Client: The target is a MarR family winged helix-turn-helix transcriptional regulator from Alteromonadales: MNQFKLVESIFKFMKQFRTRLDEELVLAEIDFSPAFMKILKMVEKIPDCNAQKITSIFEKDKALITRIIKDMVSHELLTQNRDKKDSRVKILCLTDKGIDTLKTFRIIEDKIEKSMVLNISPDDLEIFVNVLNKIRNELS

The starting nanobody, numbered sequentially along its chain, is: QVQLQESGGGLVQAGGSLRLSCAASGNINSNYYMGWYRQAPGKEREFVAGILSSFPSYADSVKGRFTISRDNAKNTVYLQMNSLKPEDTAVYYCAAYDLDLDETYWGQGTQVTVSS

Co-folded model of the target and the binder:
Amino acid sequence: MNQFKLVESIFKFMKQFRTRLDEELVLAEIDFSPAFMKILKMVEKIPDCNAQKITSIFEKDKALITRIIKDMVSHELLTQNRDKKDSRVKILCLTDKGIDTLKTFRIIEDKIEKSMVLNISPDDLEIFVNVLNKIRNELS
Amino acid sequence: QVQLQESGGGLVQAGGSLRLSCAASGNINSNYYMGWYRQAPGKEREFVAGILSSFPSYADSVKGRFTISRDNAKNTVYLQMNSLKPEDTAVYYCAAYDLDLDETYWGQGTQVTVSS
């Protein structure tokens, strides 16, 4: 049995997935950095979300993330309003455009995943996911 | 994939306290938004408290009475509930939202009953 190039194969897969995702985003006229998707999800899921909560997740450069948030506000994906109880705190909320953008991202991701597995049996997929989980456990 | 198990529920008199625990089977790290939700009979599940990294959030109805905390070494999230009211009676659920995978994992729930 030939030795598997596991790490190289995973990186190649991720590159191919990213390329397809970018193509679909261009078709949907979504022209924002990949990082804003994670920020949209955080604002959706985290009550009373603010920039400090968001930057706490990114290991580096809080100034860069703050700048991205500011850009997302200027593009009307987010609103930022002062908290009535503490005017130094600015609360982030999704706009209707932000909600629609996040929904479009999720639809695109689902579309690509569906096409990736179209000709793969559910049994093979189950084995694949189980093996990936075991590999992840060894790395943790 | 994270499996969550709540404990610490029970029957308590109004004004009393309970501490809920949520043990996770996998590693939970700062990239998980951990939360507590509750559902009373005939009502929709509602947010109670959550924590991202070291930053807690609370529903208005529990602010000042409930405290969420997180012990990453024990893979456990706690909800300290003080000054309990009959209105707090519900099944309490632990939830973990994985920010990378956009997936939410739910516990089975623990009953909290506050008698007058």

Consultant: Every structure and outcome here is a computed prediction, not a measurement.

Client: Summarise the predicted effect of D102S+T104Y on binding.

Consultant: Greatly reduced binding is predicted, with no reliable pose. In the template, our best design so far, D102 in CDR3 lies against target K41 and forms a salt bridge with R106, while T104 only grazes K45. Serine gives up that charge and tyrosine adds bulk, so either could be responsible.

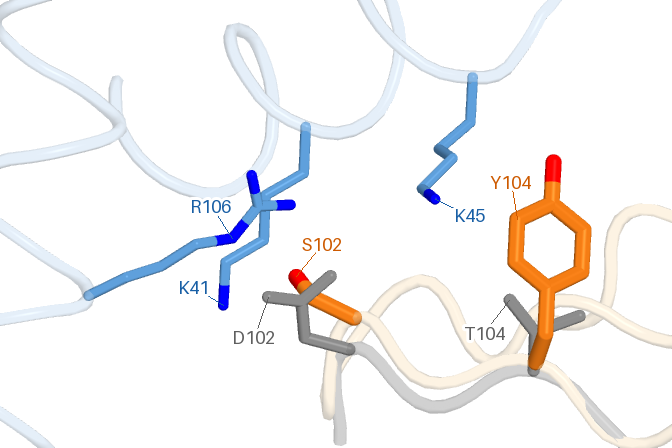
D102S+T104Y is laid onto the template's pose near target K41, K45 and R106, with old side chains gray, new ones orange and target residues blue. In every panel, a dashed line is a polar contact in that particular model; the text follows the consensus of the predictions, so the two can differ.

Client: What is the expected outcome of S30N+Y97F?

Consultant: Probably much diminished binding, and the mutant cannot be placed with confidence. S30 in CDR1 hardly reaches target I57, whereas Y97 in CDR3 rests on target K45. Phenylalanine keeps the ring and drops the hydroxyl, so these contacts do not explain such a large loss.

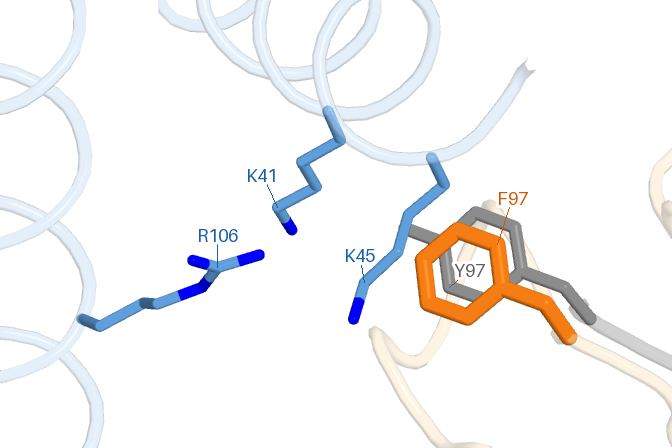
Y97F is shown with target K41, K45 and R106.

Client: Does N29D+Y33F weaken the interaction?

Consultant: No, it is predicted to tighten, and this mutant becomes the template. Both positions are in CDR1. Residue 29 has no lasting target contact before or after, and F33 packs against target I46 and P47 as tyrosine did. A less polar ring may suit that hydrophobic patch, or the added negative charge may suit the lysine-rich surface.

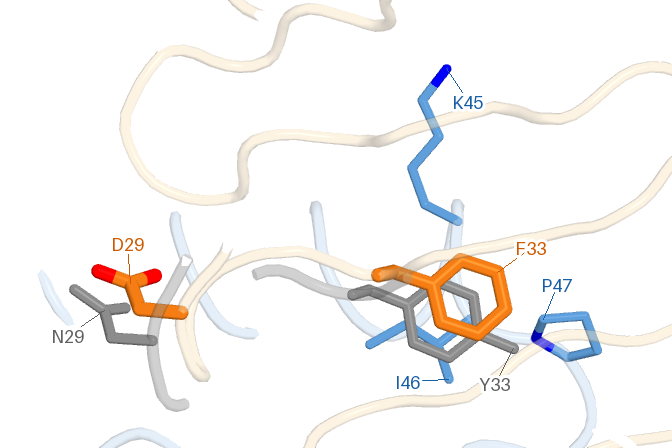
Y33F and N29D are shown with target K45, I46 and P47.

Client: Would S57R+D102Q bind less or more avidly than the template?

Consultant: Far less avidly, by prediction, with no dependable pose. S57 in CDR2 hydrogen-bonds to target K53 and the backbone of P47. Arginine would bring a long, positive side chain beside that lysine, while glutamine at 102 cannot form the salt bridge to target R106. Both plausibly hurt.

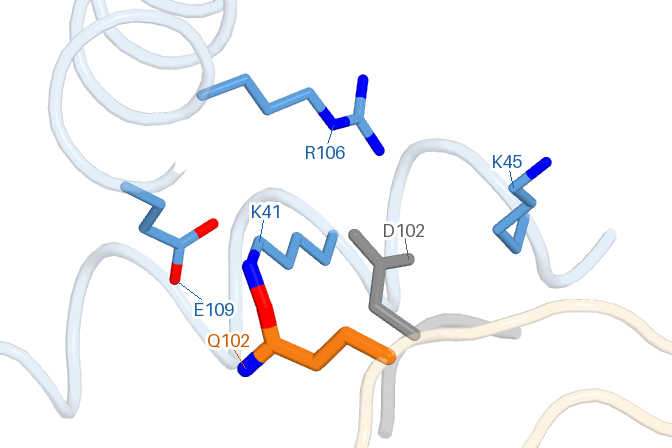
D102Q is shown with target K41, K45, R106 and E109.

Client: How would you sum up F55D+S57T?

Consultant: Enhanced binding is predicted, so both CDR2 replacements join the template. F55 lay against target Q52, K53 and S56; D55 concentrates on K53, packing against it and forming a salt bridge. T57 trades serine's hydrogen bonds for packing on target P47 and D48. The gain may come from either, and it arrives despite binder L52 losing touch with target I46 and binder D102 nearing the similarly charged target E109.

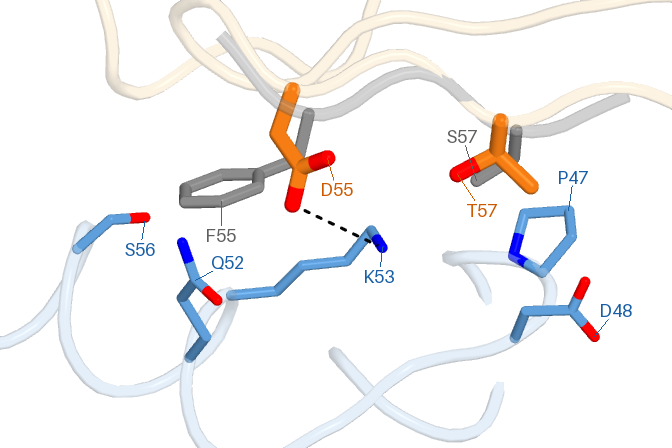
S57T and F55D are shown with target P47, D48, Q52, K53 and S56.

Client: What should I expect from F33L+L99R?

Consultant: Probably much weaker binding, as no convincing pose emerges. F33 covers target I46 and P47, and L99 in CDR3 sits on target M42 and I57. Leucine removes the flat ring from one hydrophobic contact and arginine brings a charge to the other, so both may fit poorly.

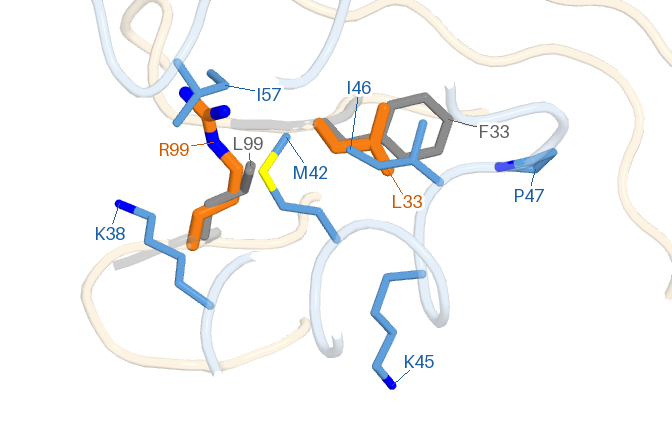
L99R and F33L are laid onto the template's pose near target K38, M42, K45, I46, P47 and I57.

Client: Is the interaction weakened by T57F+D102T?

Consultant: Yes, it is predicted to weaken sharply, leaving the pose uncertain. In this template D102 forms salt bridges with both K41 and R106 of the target, which threonine cannot do. Phenylalanine may also be too large for the spot T57 occupies beside target P47 and D48.

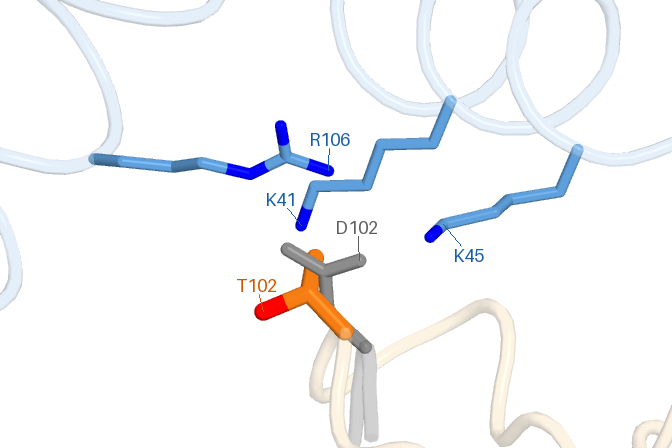
D102T is shown with target K41, K45 and R106.

Client: Does L52V+T57H bind less or more avidly?

Consultant: Much less avidly, according to the prediction. In CDR2, L52 touches target K53 and I57, but the shorter valine reaches only I57. H57 keeps the packing on target P47 and D48 and adds a hydrogen bond to D48, yet binder D55 loses both its packing and its salt bridge with K53. I infer that letting go of that lysine outweighs the new bond.

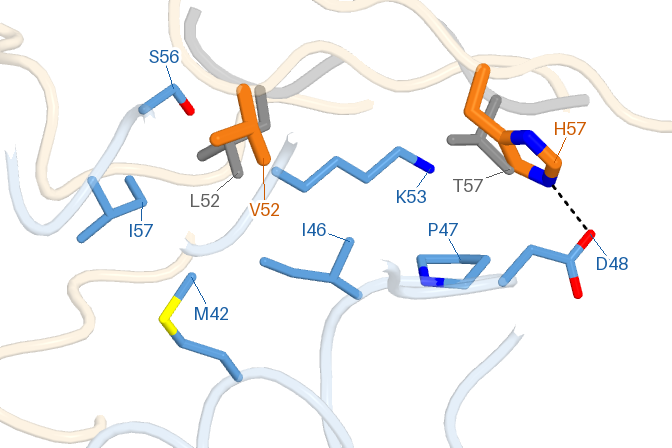
L52V and T57H are shown with target M42, I46, P47, D48, K53, S56 and I57.

Client: Summarise the consequence of T57Y+D102S.

Consultant: Predicted binding is greatly reduced, and the pose is unresolved. Tyrosine puts a large ring where threonine fits against target P47 and D48, and serine removes the charge that pairs with target K41 and R106. Crowding and lost attraction are both reasonable explanations.

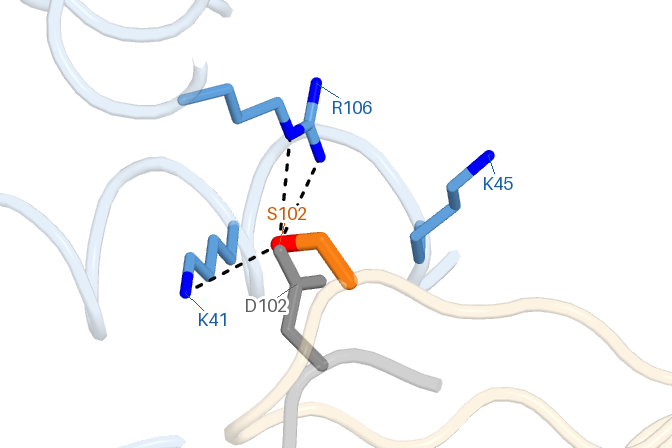
D102S is shown with target K41, K45 and R106.

Client: What is the likely outcome of L99N+D100E?

Consultant: Probably diminished binding. The polar N99 only brushes target M42 and I57, where leucine packed. Its CDR3 neighbour D100 had a salt bridge with target K38, but E100 holds no stable contact despite carrying the same charge, which suggests that length matters. Binder D55 also loses its hold on target K53.

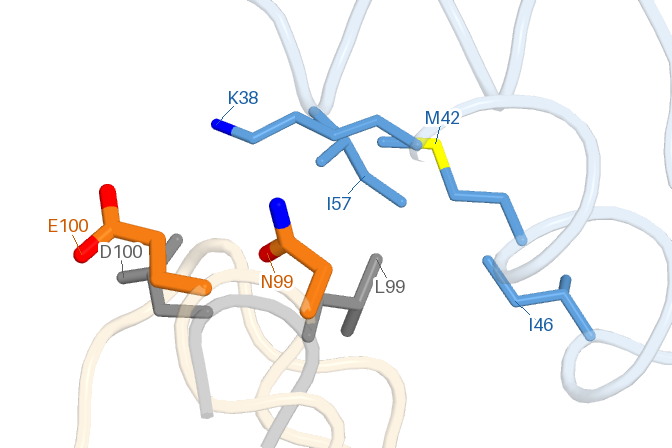
L99N and D100E are shown with target K38, M42, I46 and I57.

Client: Does F33V+L99I loosen the interaction?

Consultant: Yes, it is predicted to loosen greatly, with no trustworthy pose. Both replacements are hydrophobic, so that property alone seems insufficient. Valine may be too short to cover target I46 and P47, and isoleucine, branching nearer the backbone, may not fit target M42 and I57 as leucine does.

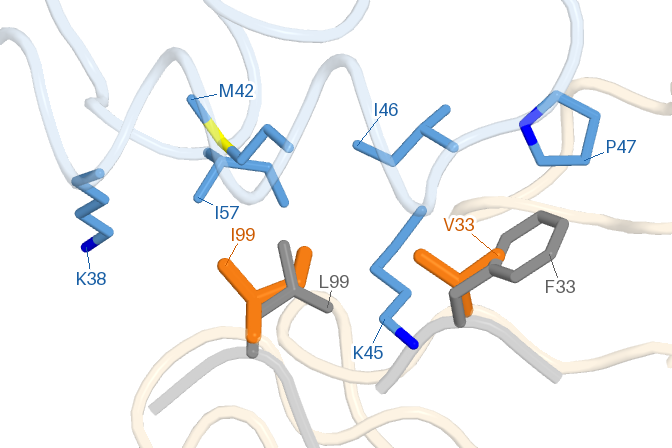
L99I and F33V are shown with target K38, M42, K45, I46, P47 and I57.

Client: Is T57H+L99Y a less or more avid binder than the template?

Consultant: It is predicted to be far less avid and has no settled pose. Larger rings replace both the threonine against target P47 and D48 and the leucine against target M42 and I57. Either site may lack the room.

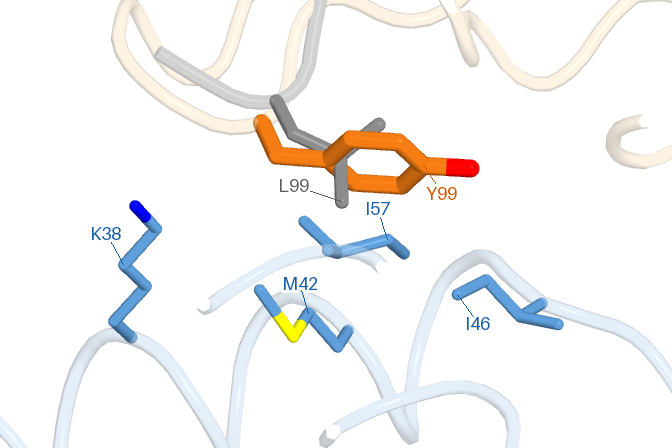
L99Y is shown with target K38, M42, I46 and I57.

Client: What is the upshot of T57S+Y97F?

Consultant: Greatly reduced binding is predicted. S57 regains its hydrogen bond to target K53 but gives up the packing on P47 and D48, while F97 still rests on target K45. Elsewhere, the salt bridges from binder D55 to K53 and from D102 to K41 disappear. D102 also approaches the acidic target E44, and binder N27 gains a hydrogen bond to target N137. These small replacements appear to shift the interface at the expense of its charge pairs.

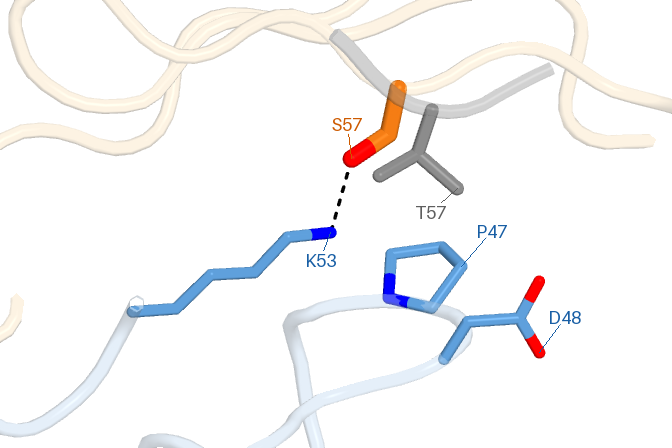
T57S is shown with target P47, D48 and K53.

Client: What outcome is expected for F33Y+T104S?

Consultant: Probably much diminished binding. Y33 still packs against target I46 and P47, and S104 grazes target K45 as threonine did, but binder T57 loses contact with P47. That small change hardly explains so large a drop. The result fits the earlier hint that position 33 prefers phenylalanine, though T104S could contribute.

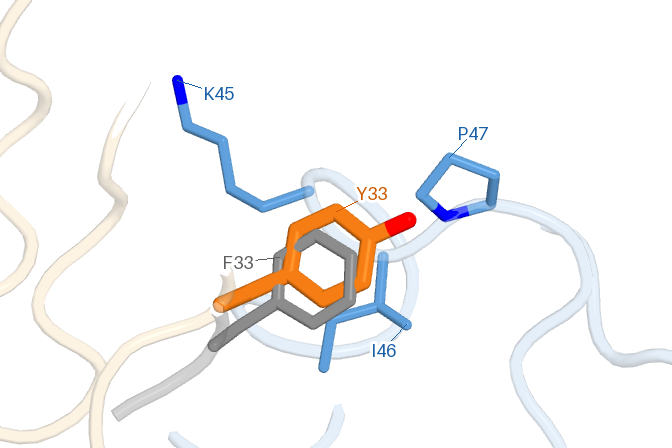
F33Y is shown with target K45, I46 and P47.

Client: Does D55L+D102N weaken the interaction?

Consultant: Yes, it is predicted to weaken. L55 packs against target Q52 and K53, and N102 stays against target K41, but the salt bridges to K53, K41 and R106 are gone. Removing the like-charge pairing with target E109 does not compensate. Since packing survives, the lost charges are the likely cause.

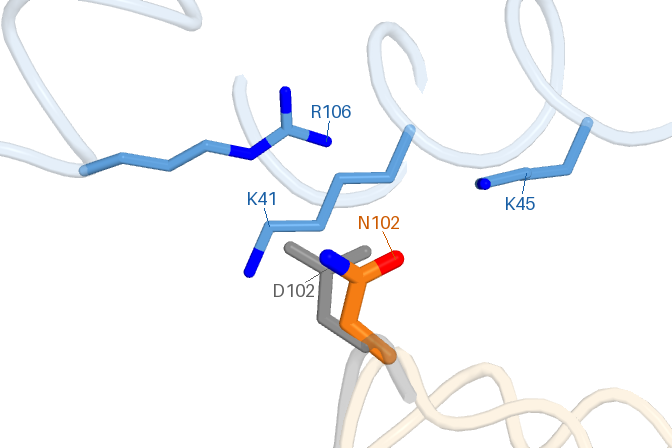
D102N is shown with target K41, K45 and R106.

Client: Which design is best overall?

Consultant: The template carrying N29D+Y33F+F55D+S57T. It is predicted to bind far better than the start, with moderate confidence in its interface: QVQLQESGGGLVQAGGSLRLSCAASGNIDSNYFMGWYRQAPGKEREFVAGILSSDPTYADSVKGRFTISRDNAKNTVYLQMNSLKPEDTAVYYCAAYDLDLDETYWGQGTQVTVSS

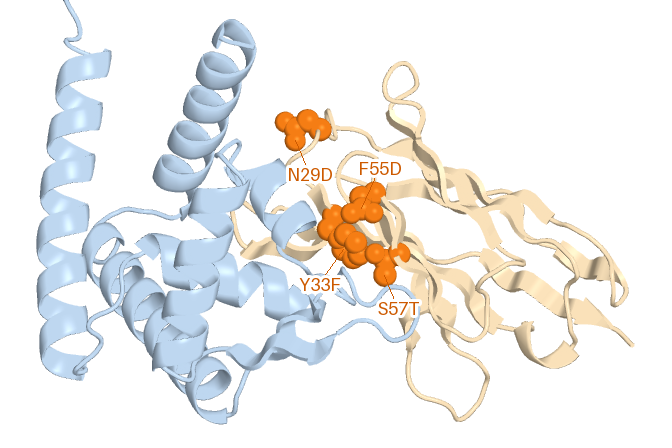
The final complex is shown with the target pale blue, the binder pale orange and the side chains that differ from the start as orange spheres.

Client: What does this target want from a binder?

Consultant: The predictions favor aspartates facing its basic residues: binder D55 for K53, D100 for K38, and D102 for K41 and R106. They also favor closely fitted packing, with F33 on target I46 and P47, L99 on M42 and I57, L52 on K53 and I57, and Y97 on K45. Binder position 57 seems to suit a compact threonine against target P47 and D48, and framework F47 also rests on P47.

The predictions argue against neutralising position 102, lengthening D100, putting rings or arginine at 57, or exchanging F33, L52, Y97 or L99 even for the close relatives tried. Like charges remain between binder D102 and target E109, and binder K63 and target K85, with no evidence that relieving them helps. Because every mutant combines replacements, each preference is an inference, best supported where it recurs, as at binder positions 33, 57, 99 and 102.